# Nanobody substitutions against a Methylobacterium DUF6894 protein

The target is a DUF6894 domain-containing protein from Methylobacterium.

Target sequence: MRSRRLSIGAVMPRYFFHVFDSDACHDHEGKELPNWQAAQVVAILHMGTILQNNAAEISVGDDWHMDVMNETGILLFRLDFSIVRSAILDQISNKYIYLDSNNKDL

Starting nanobody (VHH) sequence: EVQLVESGGGLVQPGGSLRLSCAASGRTLSDYDMAWFRQAPGQEREFVAGIRAFFSYPLYADSVRGRFTNSRDNSKNTLYLQMNSLRAEDTAVYYCAAAEDDIYKNIFSESYFDYWGQGTLVTVSS

Every structure and binding outcome described here is a computational prediction, not a measurement.

## CDR3 and the neighbouring loops

The first step is Asp101→Gln in the binder's CDR3 (numbering is sequential along each chain). With it in place, the binder is predicted to match the starting design, which remains the parent sequence. Asp101 forms a salt bridge with target Lys31, whereas the neutral glutamine only grazes that lysine. The charge pair therefore seems to contribute little.

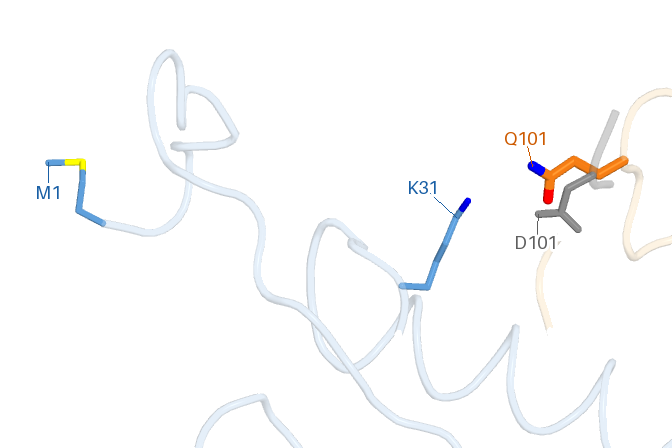
Asp101→Gln beside target Met1 and Lys31, with the old side chain in gray, the new one in orange and target residues in blue. These views use one predicted model apiece and draw its polar contacts as dashes; the text follows the consensus of the predictions, so the two can differ.

Next comes Ile103→Trp, also in CDR3. The predicted outcome is a large loss of affinity. Ile103 rests against Leu45 and His46 on a target helix, and with tryptophan the binder cannot be placed reliably. The indole may be too bulky for this spot, and isoleucine stays.

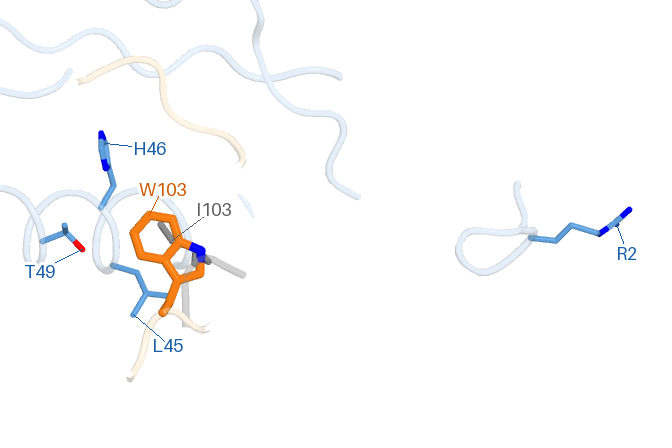
Ile103→Trp with target Arg2, Leu45, His46 and Thr49.

The mutant combining Asp31→Glu in CDR1 with Pro58→Leu in CDR2 is expected to bind far less avidly than the parent sequence, and is dropped. Binder Asp31 has no lasting target contact, Pro58 only brushes target Asn53, and the variant yields no trustworthy complex. Losing proline could loosen CDR2, but neither substitution is tested alone.

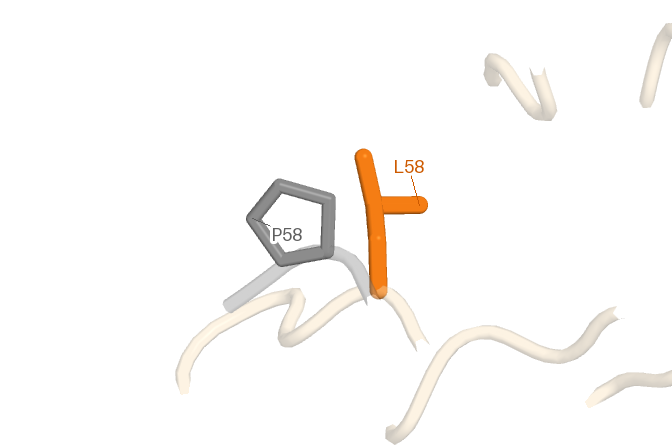
Pro58→Leu, with no target residue near enough to be drawn.

With Ile103→Leu in place, the binder is predicted to outbind the parent sequence, and the substitution is carried forward. Isoleucine touches target Leu45 and His46, while leucine touches Val42 and Leu45. The two side chains are the same size, but leucine branches one carbon farther from the backbone, which probably fits this hydrophobic stretch of helix better.

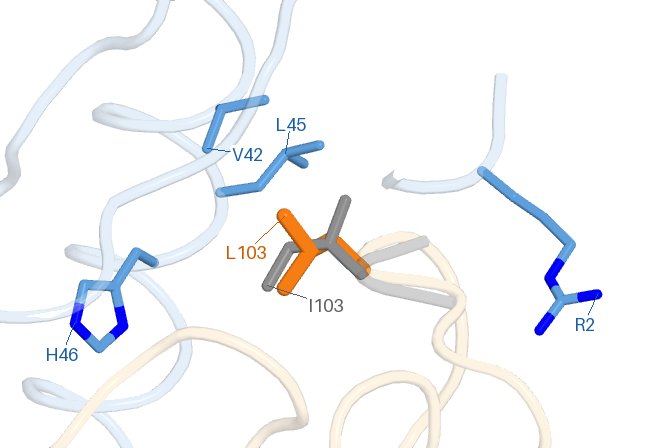
Ile103→Leu with target Arg2, Val42, Leu45 and His46.

## The CDR2 contact surface and its borders

The following step is Phe55→Trp in CDR2. The prediction is a gain of affinity, and Trp55 joins Leu103 in the parent sequence. Phenylalanine lies against target Phe17, on a strand, and His46, on the helix. Tryptophan keeps both, reaches target Asp27 and Ile50, and forms a hydrogen bond to the Phe17 backbone. Its larger ring and its NH donor plausibly account for the gain. Elsewhere, binder Arg72 gains a salt bridge to target Glu29, and binder Leu103 now also meets target His46.

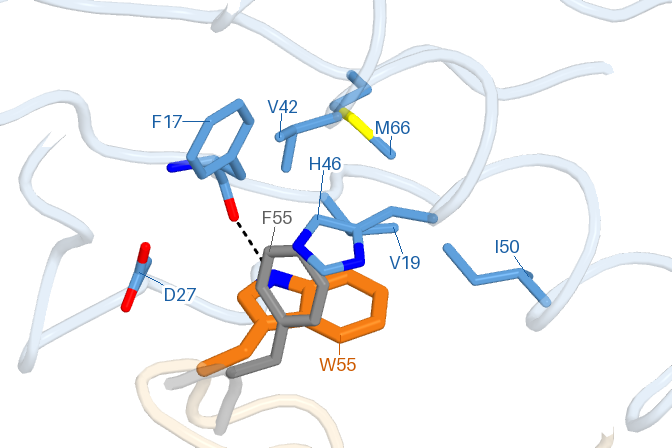
Phe55→Trp among target Phe17, Val19, Asp27, Val42, His46, Ile50 and Met66.

The Ser30→Asn mutant, altered in CDR1, is expected to bind about as the parent sequence does, so serine stays. Both small polar side chains make only glancing contact with target Glu29, which suggests a peripheral position.

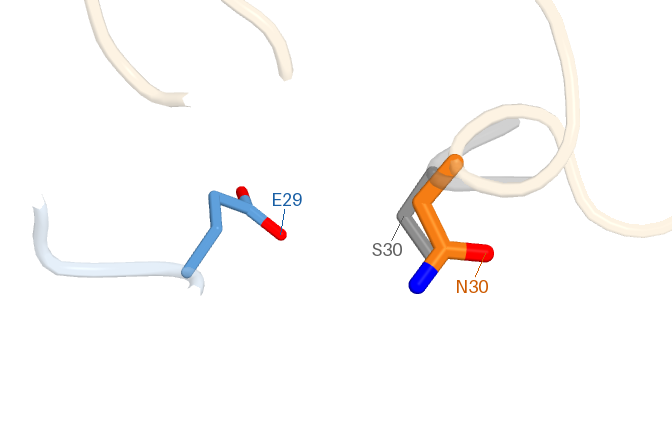
Ser30→Asn near target Glu29.

With Arg52→Asn and Trp55→Phe together in CDR2, the modelled binder falls far short of the parent sequence, and neither is kept. Arg52 forms a hydrogen bond to target Thr49, while the shorter asparagine makes no consistent contact. Phe55 retains only target Phe17 and His46. The links from binder Tyr57 to target Asn54 and from binder Arg72 to target Glu29 also disappear, although binder Arg65 gains a hydrogen bond to target Asn53. Both substitutions remove contacts, so this step cannot apportion the loss.

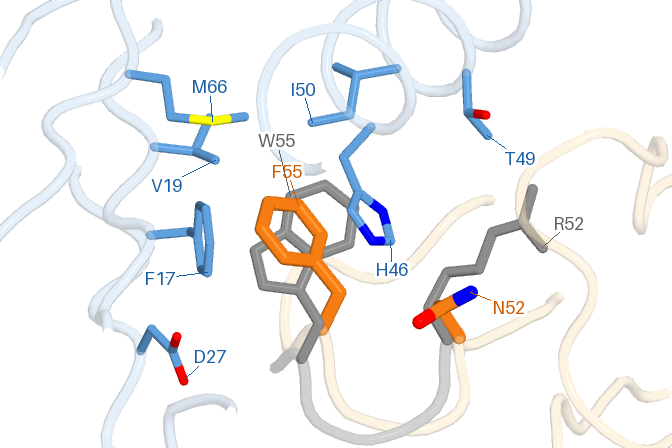
Trp55→Phe and Arg52→Asn with target residues including Phe17, Asp27, His46, Thr49 and Ile50.

Another step pairs Ser56→Asn in CDR2 with Leu103→Val in CDR3. The computed outcome is a large loss of affinity, and the pair is discarded. The hydrogen bond from binder position 56 moves from the backbone of target His28 to that of His26. Valine, shorter than leucine, holds target Leu45 but loses Val42 and His46. Binder Arg52 and Arg72 also lose their bonds to target Thr49 and Glu29, respectively, while a like-charge approach between binder Asp62 and target Glu57 is relieved. Thinner packing on the helix is a plausible cause, but it is not isolated.

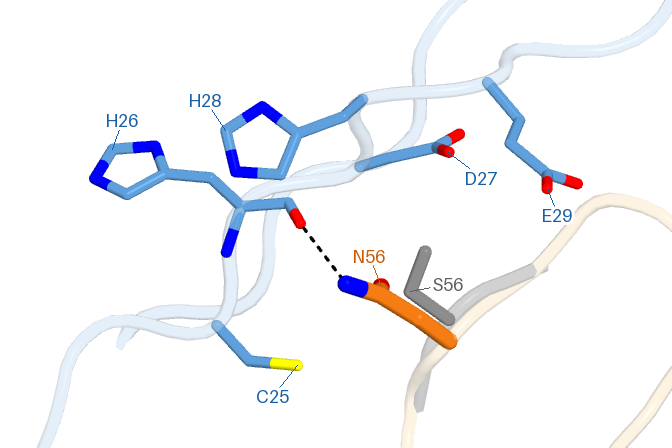
Ser56→Asn beside the target segment from Cys25 to Glu29.

The Phe54→Ile mutant is expected to bind less avidly than the parent sequence, so CDR2 keeps its phenylalanine. Both residues lie against target Lys31, and the contacts alone do not explain the difference. A flat ring may cover the lysine's long side chain better than a branched aliphatic group does.

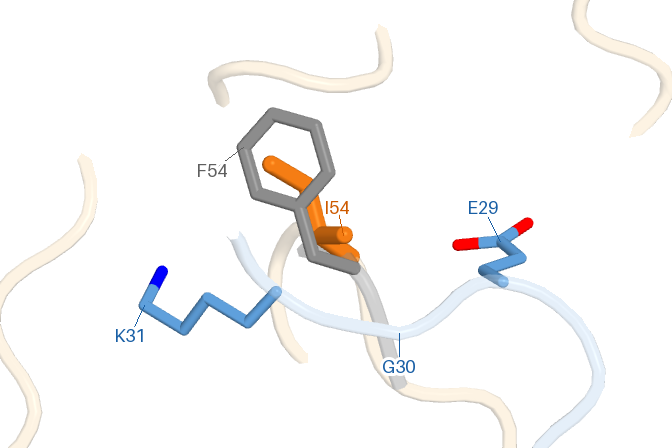
Phe54→Ile with target Glu29, Gly30 and Lys31.

## Along the target's helix and the His28 loop

With Asn106→Tyr in CDR3, the binder is predicted to underperform the parent sequence by a wide margin, and asparagine stays. Asn106 scarcely reaches target Gln52. Tyrosine settles against it, and binder Arg65 gains a hydrogen bond to target Asn53. However, binder Leu103 loses target His46 and binder Phe108 loses target Thr49. The added ring seems to make its own contact at the expense of how CDR3 sits on the helix.

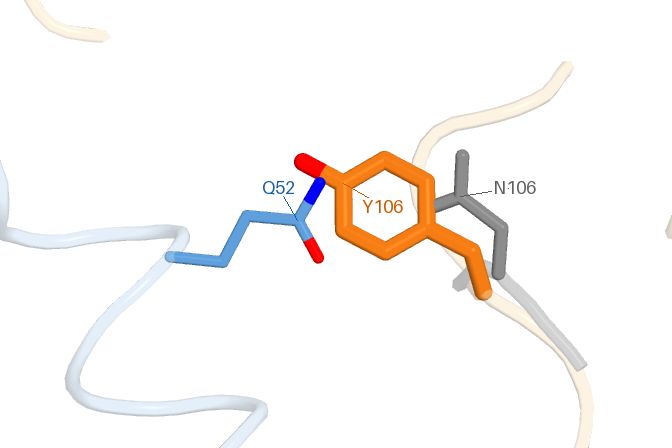
Asn106→Tyr beside target Gln52.

For Ser56→Val in CDR2, the prediction is essentially no change in affinity, and serine is retained. Valine gives up the hydrogen bond to the target's His28 backbone and instead nestles against Asp27, His28 and Glu29 of that loop. Binder Trp55 also picks up target Met66. The extra packing may offset the lost bond.

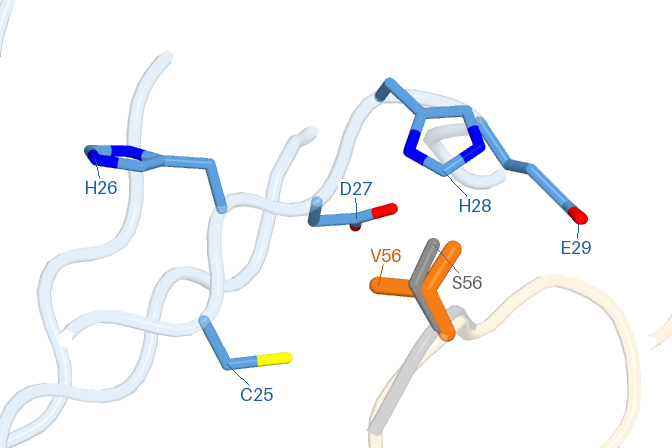
Ser56→Val with target Cys25, His26, Asp27, His28 and Glu29.

The mutant carrying Ser56→Gly and Tyr104→Arg is expected to bind far less avidly than the parent sequence, and is set aside. In the parent, Ser56 bonds to the target's His28 backbone and Tyr104, in CDR3, leans on target Leu45. The variant has no dependable binding geometry. Glycine could make CDR2 too flexible, or arginine could put a charge against a hydrophobic surface, but the two effects cannot be separated.

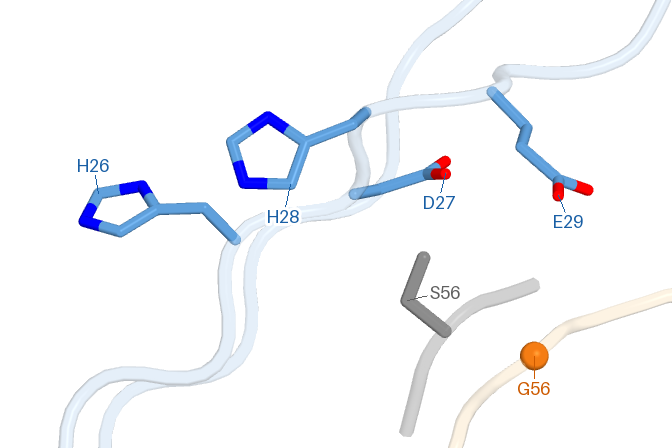
Ser56→Gly with target His26, Asp27, His28 and Glu29.

With Arg52→Gln alone, the modelled binder trails the parent sequence by a long way, so arginine stays. The hydrogen bond to target Thr49 gives way to faint contact with His46 and Thr49. Binder Trp55 also loses its bond to the target's Phe17 backbone and its packing against Asp27 and Ile50. New contacts from Trp55 to target Val42 and from the binder's Phe54 backbone to target Lys31 do not compensate. Arg52 thus appears both to grip the helix and to help seat the tryptophan.

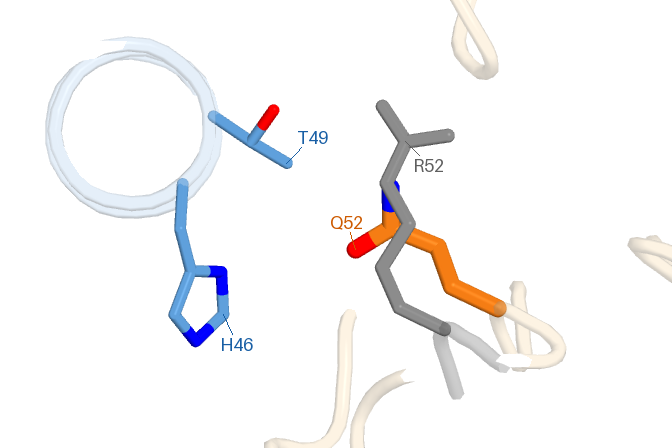
Arg52→Gln with target His46 and Thr49.

## CDR3 at the helix and positions outside the contact surface

Leu103→Lys is the next substitution. The predicted outcome is a large loss of affinity, and it is not adopted. Leucine sits against target Val42, Leu45 and His46, while the lysine variant cannot be positioned with confidence. The likely cost is placing a charged amine on a largely nonpolar patch.

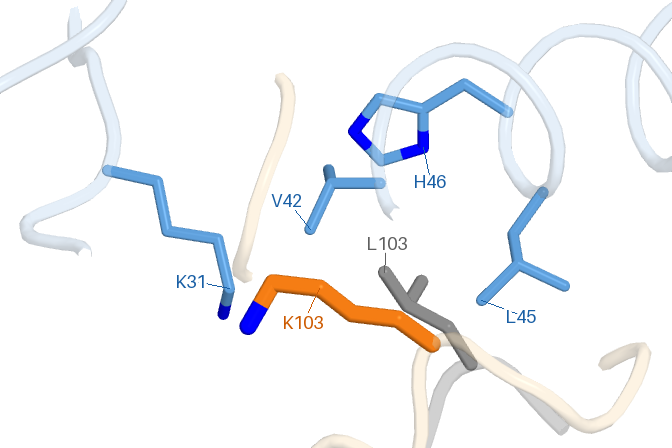
Leu103→Lys, laid onto the parent's pose, with target Lys31, Val42, Leu45 and His46.

The Leu103→Tyr mutant is expected to bind far less avidly than the parent sequence, and leucine again stays. Tyrosine keeps target Val42 and Leu45 and reaches Lys31, but loses His46. Taken with the tryptophan result, this suggests that the site suits a medium aliphatic side chain better than a large aromatic one.

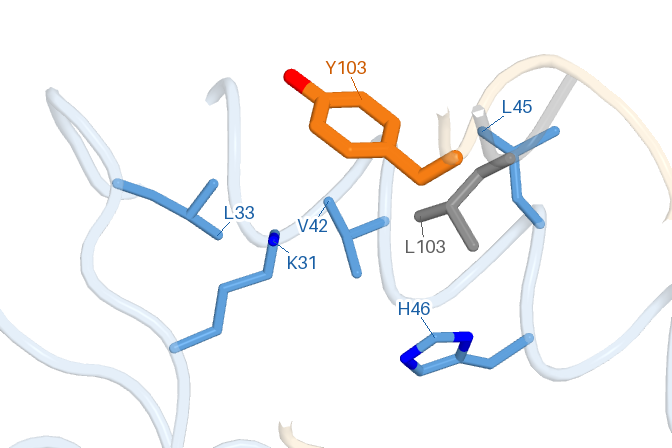
Leu103→Tyr with target Lys31, Leu33, Val42, Leu45 and His46.

With Leu29→Ile in CDR1 and Lys105→Glu in CDR3, the binder is predicted to outbind the parent sequence, and both are carried forward. Neither position touches the target consistently, before or after, so the contacts do not explain the gain. Loop shape or overall charge may be involved, and neither substitution can be credited alone.

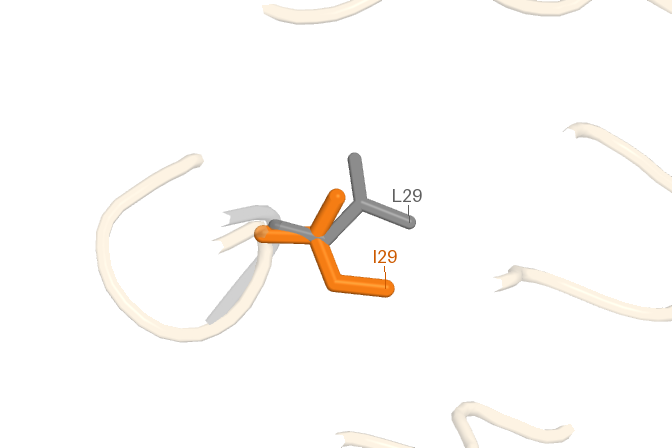
Leu29→Ile, with no target residue within drawing range.

## The interface as a whole

The best design carries Leu29→Ile, Phe55→Trp, Ile103→Leu and Lys105→Glu. It is predicted to bind far better than the starting nanobody, and its interface is modelled with confidence.

Final sequence: EVQLVESGGGLVQPGGSLRLSCAASGRTISDYDMAWFRQAPGQEREFVAGIRAFWSYPLYADSVRGRFTNSRDNSKNTLYLQMNSLRAEDTAVYYCAAAEDDLYENIFSESYFDYWGQGTLVTVSS

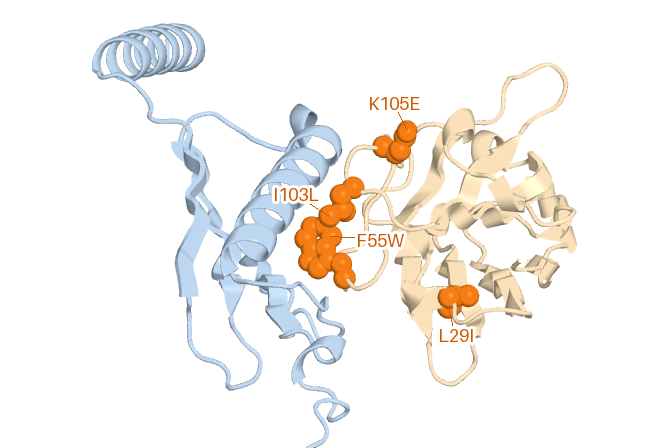
The final complex, with the target in pale blue, the binder in pale orange and the side chains that differ from the start as orange spheres.

The predictions favor an interface built around CDR2. Binder position 55 does better with tryptophan, which spans the target's Phe17 strand, Asp27 loop and helix and adds a backbone hydrogen bond. Position 52 calls for arginine's reach to target Thr49, and position 54 prefers phenylalanine to isoleucine against target Lys31. Position 56 accepts either serine or valine. In CDR3, leucine is the best residue tried at position 103, against target Val42, Leu45 and His46.

Binder Tyr57, Leu59, Tyr104 and Phe108 supply further packing along the target's helical face. Framework Tyr60 and Arg65 bond around target Asn53, and framework Arg72 and Asn74 engage target Glu29. None of these is substituted alone, so the case for keeping them rests on their modelled contacts. Ile29 and Glu105 are favored as a pair, while the substitutions tried at binder positions 30 and 101 make little difference.

The predictions argue against shortening Arg52, placing a large aromatic or lysine at position 103, and putting tyrosine at position 106. The paired changes Asp31→Glu with Pro58→Leu, Ser56→Asn with Leu103→Val, and Ser56→Gly with Tyr104→Arg are disfavored as combinations. Above all, the predictions favor keeping Arg52, Trp55 and Leu103 seated over adding a contact that disturbs them.